# A nanobody against the molybdopterin synthase subunit MoaD

A glutamate projects from a helix of MoaD, a subunit of molybdopterin synthase, offering its carboxylate to hydrogen bond donors. The starting nanobody meets this helix with CDR2, while CDR1 and CDR3 lie against a neighbouring loop.

Target sequence: MPITVRVPNILRQYTDDRASVPAEGKTVAEVIAHLEENHPGISQRILDENGSMRRYVNIYVNDNDVRFKENLHTAVPDGAEVSILPGVAGAVVEPSVQEDLSQLRTSAAGAQLGRQRSHRAR

Starting nanobody: QVQLQESGGGLVQPGGSLRLSCAASGFTFVVLPMSWVRQAPGEGREWVSTITSFTGTTNYADSVKGRFTIARDNVKNTLYLLMDSLKSDDTAVYYCARDRIFRRSRTYWGQGTQVTVSS

All structures here are computed, and each effect on binding reflects a prediction model's judgement of the interface rather than a measurement. Residues are numbered sequentially along each chain, not by an antibody scheme. Each mutant is compared with the parent sequence, the best design up to that point.

## CDR1 and CDR2 across the loop and helix

The first mutant combines T28I and S53Y. Binder T28 pairs its backbone with that of target N50, and both rests on target G51 and hydrogen-bonds to its backbone. Binder S53 only grazes target A33 and E37. The mutant ranks lower. It cannot be placed reliably on the target, and the effects of the two replacements cannot be separated.

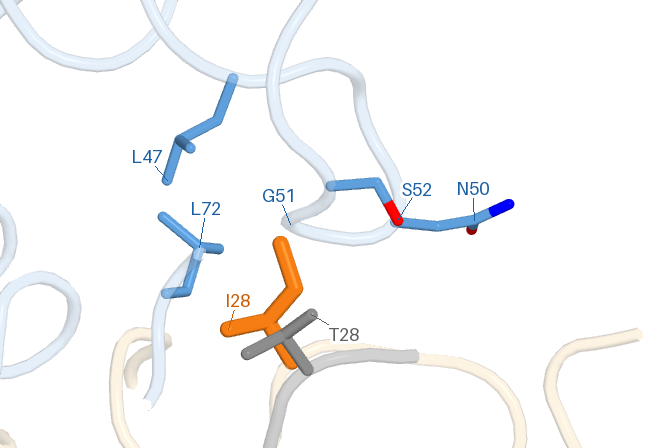
T28I is laid onto the parent's pose near target L47, N50, G51, S52 and L72, with the old side chain gray, the new one orange and target residues blue. These views use one predicted model apiece and draw its polar contacts as dashes; the text follows the consensus of the predictions, so the two can differ.

T55Y replaces a CDR2 threonine that lies against target E37 and hydrogen-bonds to it through backbone and side chain. Computed binding goes up, and Y55 joins the parent sequence. In a shifted pose, the tyrosine keeps the backbone bond, lies across target H34, E37 and N38, and hydrogen-bonds to H34 and N38. Its longer reach probably helps, as may new contacts from binder S53, D99 and R100.

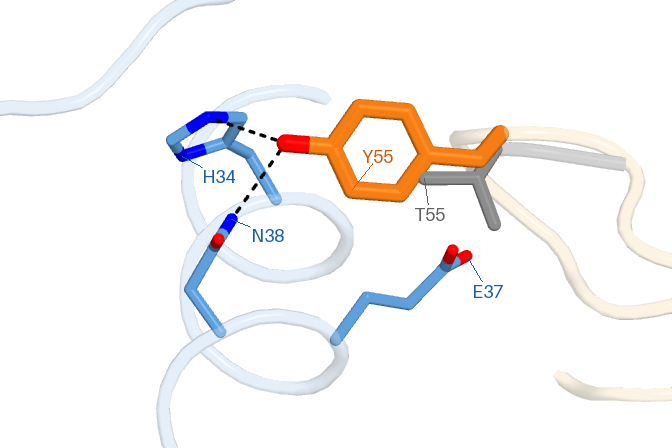
T55Y is shown beside target H34, E37 and N38, with the old binder laid onto the new pose.

## CDR3 beside target L47

Next comes I101L, at a CDR3 isoleucine that brushes target S43, Q44, D48 and V97. This mutant is a better predicted binder and is carried forward. The pose adjusts and the leucine settles against target L47, although binder R100 leaves target D100. Branching farther from the backbone may let leucine fit this hydrophobic spot more comfortably.

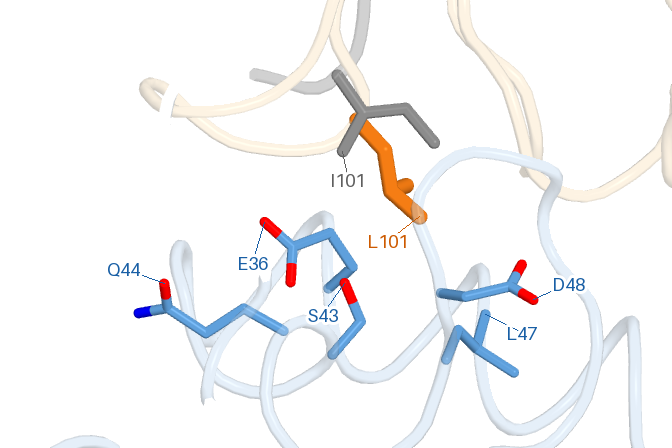
I101L is shown among target E36, S43, Q44, L47 and D48.

## Around target E37 and G51

Binder S53 now hydrogen-bonds to target E37 through both backbone and side chain. With S53K, computed binding falls sharply. The lysine lies along E37 and bonds to its backbone, forming no salt bridge. As the pose moves, binder F54 loses its backbone bond to E37, and binder Y55 its bond to target N38. A long side chain seems to disturb its neighbours here, despite the complementary charge.

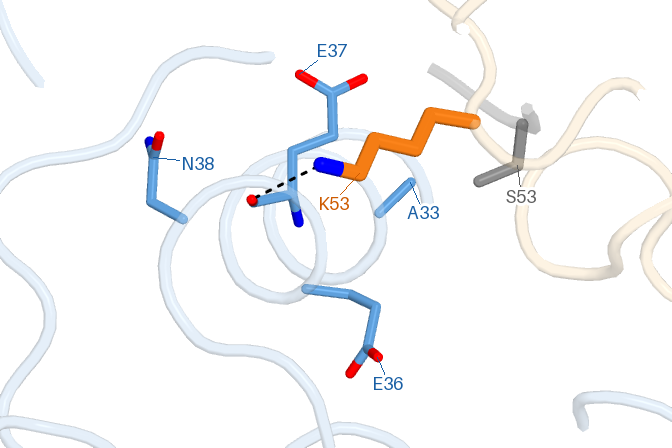
S53K is shown with target A33, E36, E37 and N38.

T28G removes the side chain of the threonine that holds target N50 and G51. The mutant ranks far lower and yields no dependable pose. Glycine offers neither a hydroxyl nor a methyl group, and its flexibility may also loosen the backbone pairing with N50.

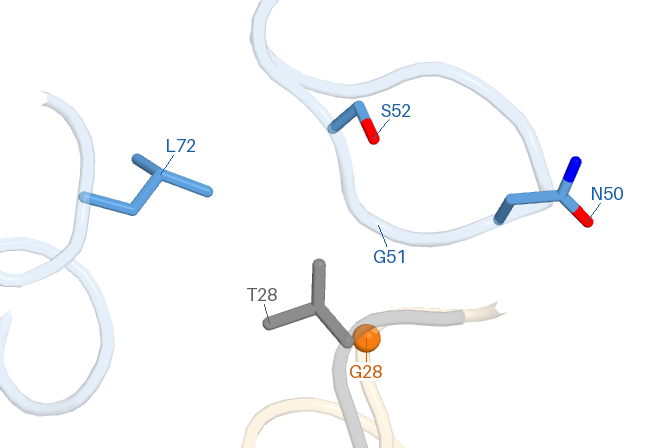
T28G is laid onto the parent's pose beside target N50, G51, S52 and L72.

S53M exchanges the serine bonded to target E37 for a long, uncharged side chain. The result is a poorer predicted binder. Methionine rests on target A33 and E36 in a shifted pose, and CDR3 gains contacts with target P95 and V97. However, binder positions 52 and 53 lose their bonds to E37, and binder F54 leaves target E24 and H34. The added packing apparently fails to repay these losses.

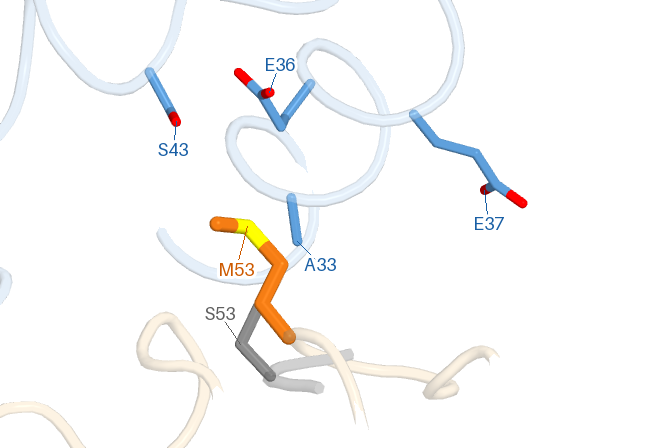
S53M is shown with target A33, E36, E37 and S43.

In CDR1, L32F replaces a leucine that scarcely reaches target E49 and N50. The mutant ranks higher and becomes the parent sequence. The ring lies against target N50 and G51, while a shift in pose costs binder S53 its backbone bond to E37 and binder F102 its contact with E49. A flat ring plausibly suits the exposed backbone around a glycine.

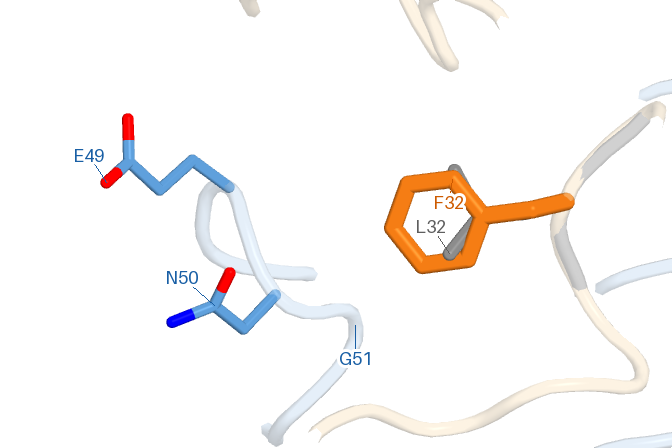
L32F is shown beside target E49, N50 and G51, with the old binder laid onto the new pose.

## The helical surfaces

Binder F54 covers target E24, E30, A33 and H34, and its backbone bonds to E37. The replacement F54S gives a much poorer predicted binder. Serine only skims the helix, and in the altered pose binder Y55 trades target N38 for E24, while binder L101 leaves target L47. The phenyl ring probably supplies packing that also steadies its neighbours.

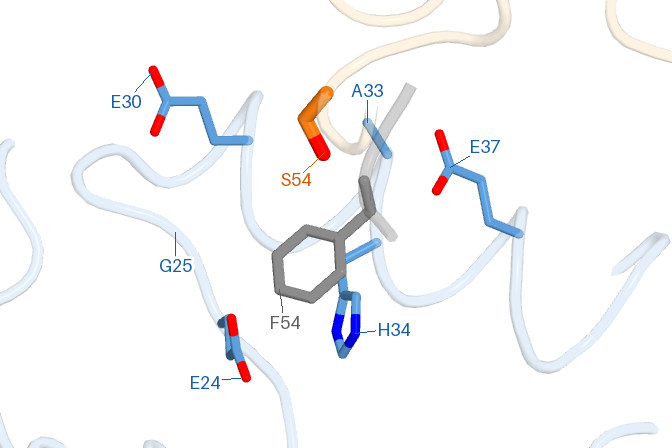
F54S is shown with target E24, G25, E30, A33, H34 and E37.

The next mutant pairs T52E with F102Y. Binder T52 hydrogen-bonds to target E37, and binder F102 rests on target Q44 and D48. Computed binding drops steeply, and no trustworthy pose emerges. Repulsion between the new glutamate and E37 is plausible, but neither replacement is tested alone.

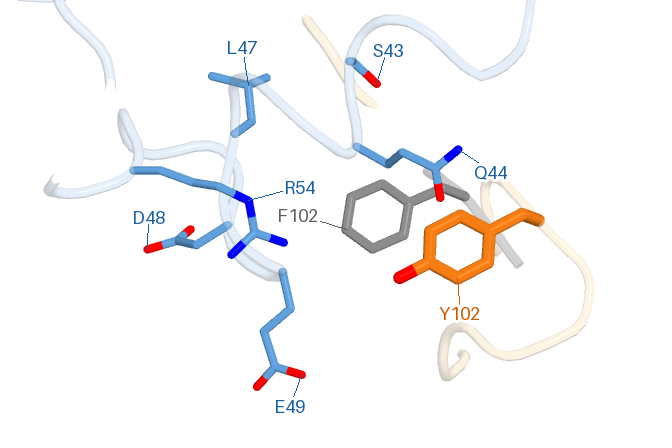
F102Y is laid onto the parent's pose near target S43, Q44, L47, D48, E49 and R54.

## Target E49 and N50

F27Y adds a hydroxyl to a CDR1 ring that leans on target N50. The ranking is essentially unchanged, so the parent sequence keeps F27. Tyrosine touches the same residue without gaining a hydrogen bond to the target, suggesting that the ring is the useful part. The pose shifts, and binder L101 and F102 lose contact with target L47 and D48, respectively, at no evident cost.

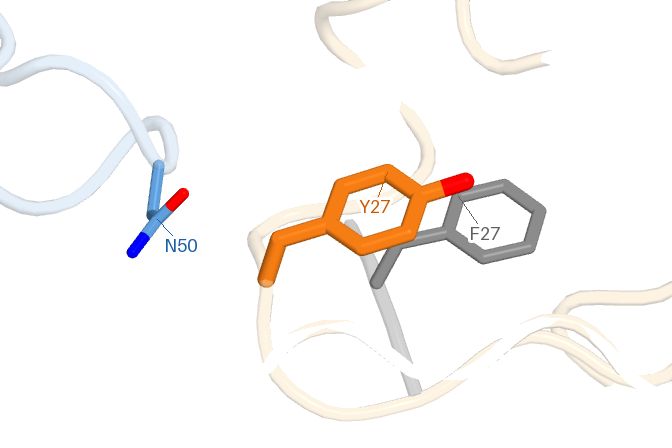
F27Y is shown against target N50.

R106Y replaces a CDR3 arginine that forms a salt bridge with target E49. This mutant ranks far below the parent sequence, and its position on the target is uncertain. A neutral tyrosine cannot reproduce the charge pairing, which is the likely cause.

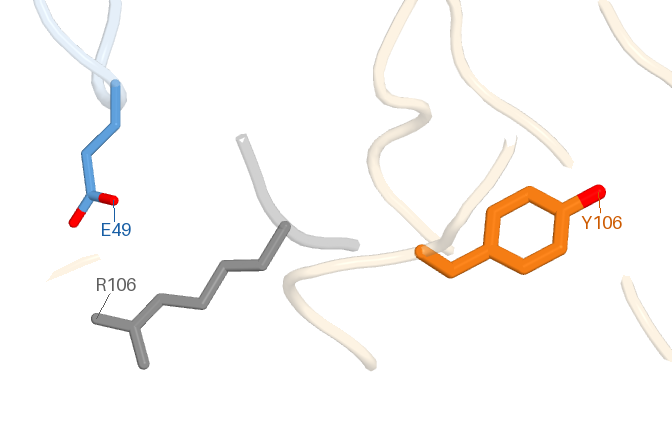
R106Y is laid onto the parent's pose beside target E49.

## The CDR2 turn and the edge of CDR3

Y55F removes the hydroxyl from the tyrosine that hydrogen-bonds to target H34 and N38. Computed binding goes down. Phenylalanine preserves the packing on H34, E37 and N38 and the backbone bond to E37, but the side-chain hydrogen bonds disappear. Although contacts also change elsewhere, this close comparison suggests that the hydroxyl adds something beyond the ring.

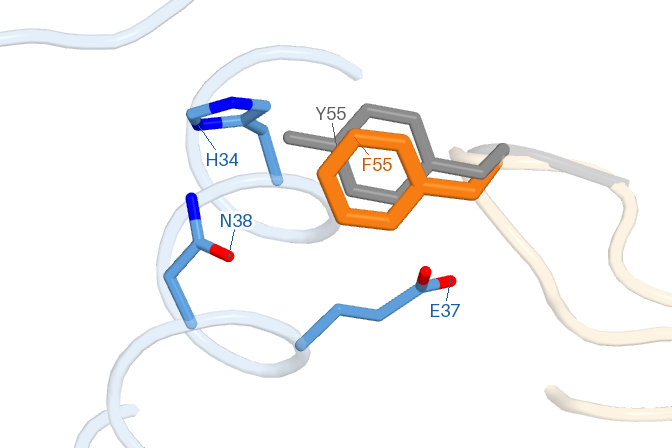
Y55F is shown with target H34, E37 and N38, with the old binder laid onto the new pose.

S53G and R104G are made together. In the current parent sequence, S53 only brushes target A33 and E37, and R104 has no lasting contact with the target. The mutant is a better predicted binder, and both replacements are kept. Binder G53 bonds to E37 through its backbone, while G104 grazes target E49. In the shifted pose, binder V31 moves from target A29 to A33, binder F102 gains target S43, and binder L101 leaves target L47. Glycine may ease the approach of CDR2 to the helix, but the gain belongs to the pair.

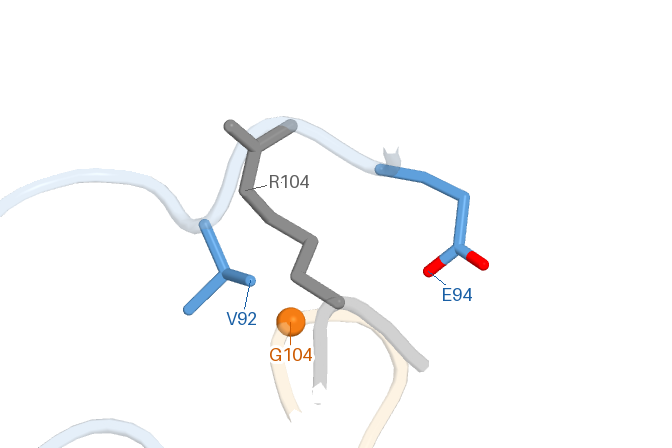
R104G is shown near target V92 and E94, with the old binder laid onto the new pose.

F54A trims the side chain covering target E24, E30, A33 and H34 to a methyl group. The mutant ranks lower. Alanine retains A33, H34 and the backbone bond to E37, but cannot reach E24 or E30. The pose moves, and hydrogen bonds from binder Y55 to target H34 and from binder Y108 to target E49 are lost. The remaining packing may explain why the penalty is milder than with serine, though the parent sequences differ.

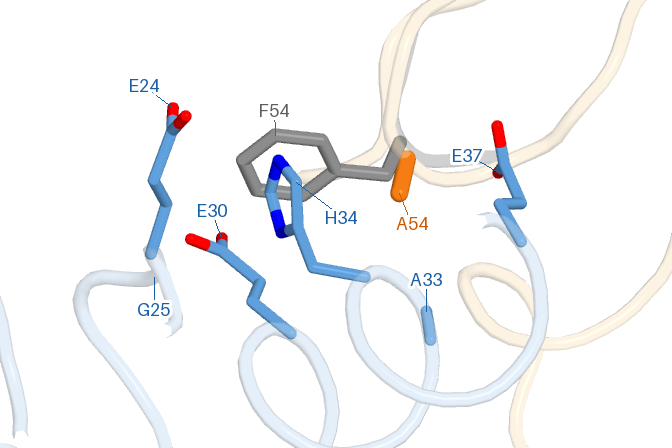
F54A is shown with target E24, G25, E30, A33, H34 and E37.

## CDR1 against the loop backbone

T28D puts a carboxylate in place of the threonine bonded to the backbone of target N50 and G51. Computed binding goes down by a wide margin, leaving no reliable pose to inspect. The aspartate side chain cannot donate a hydrogen bond as threonine does, and its charge may be unwelcome beside an already acidic loop.

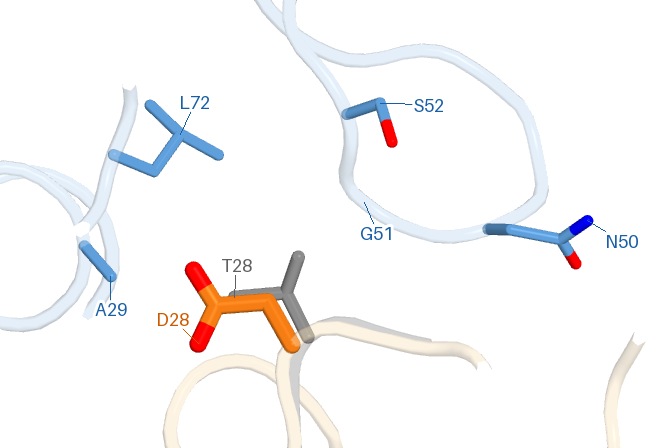
T28D is laid onto the parent's pose near target A29, N50, G51, S52 and L72.

F32Y adds a hydroxyl to the ring lying on target N50 and G51. The mutant is a far poorer predicted binder. Tyrosine keeps the packing and gains hydrogen bonds to the backbone of target E49 and G51. Yet the pose shifts, breaking the bonds from binder R98 to N50 and from binder Y108 to E49. The hydroxyl may disrupt an existing polar network, although the contacts alone do not explain so large a drop.

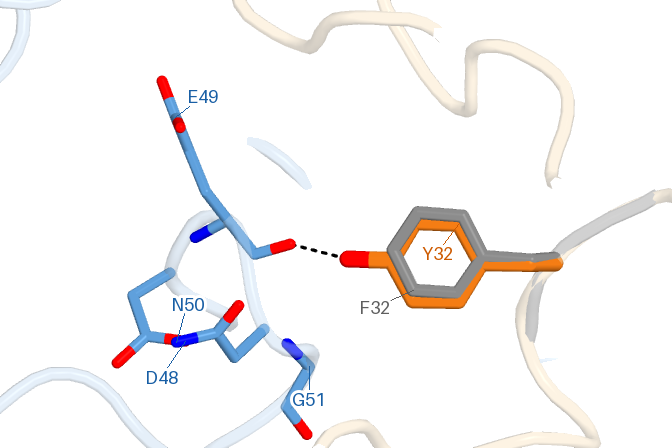
F32Y is shown with target D48, E49, N50 and G51, with the old binder laid onto the new pose.

## The whole interface

The best design carries L32F, S53G, T55Y, I101L and R104G. It ranks far above the starting nanobody, and its interface is predicted with confidence.

Final sequence: QVQLQESGGGLVQPGGSLRLSCAASGFTFVVFPMSWVRQAPGEGREWVSTITGFYGTTNYADSVKGRFTIARDNVKNTLYLLMDSLKSDDTAVYYCARDRLFRGSRTYWGQGTQVTVSS

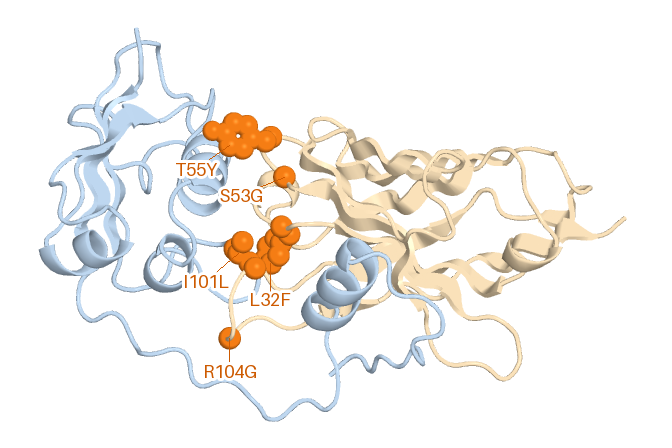
The whole complex is shown with the target pale blue, the binder pale orange and the side chains that differ from the start as orange spheres.

On the helix, the predictions favor a CDR2 that surrounds target E37 with hydrogen bond donors, supplied by binder T52 and the backbone of positions 53 to 55. They favor a small residue at 53, phenylalanine at 54 for broad packing, and tyrosine at 55 to bond with target H34 and N38.

Along the target loop from E49 to G51, the preferred binder residues are threonine at 28, phenylalanine at 32 and arginine at 106, supported by hydrogen bonds from R98 and Y108. Binder position 27 accepts either phenylalanine or tyrosine. Leucine ranks above isoleucine at binder position 101, although its partner in the final model is target E36 rather than L47. Binder W47, D99, R100, T107 and W109 also meet the target between D100 and A108, but no mutant tests those positions.

The predictions disfavor long side chains at binder position 53, small ones at 54, glycine or aspartate at 28, and loss of the salt bridge at 106. They also favor judging each hydroxyl by its surroundings, since the same group raises computed binding at 55, changes little at 27 and lowers it sharply at 32.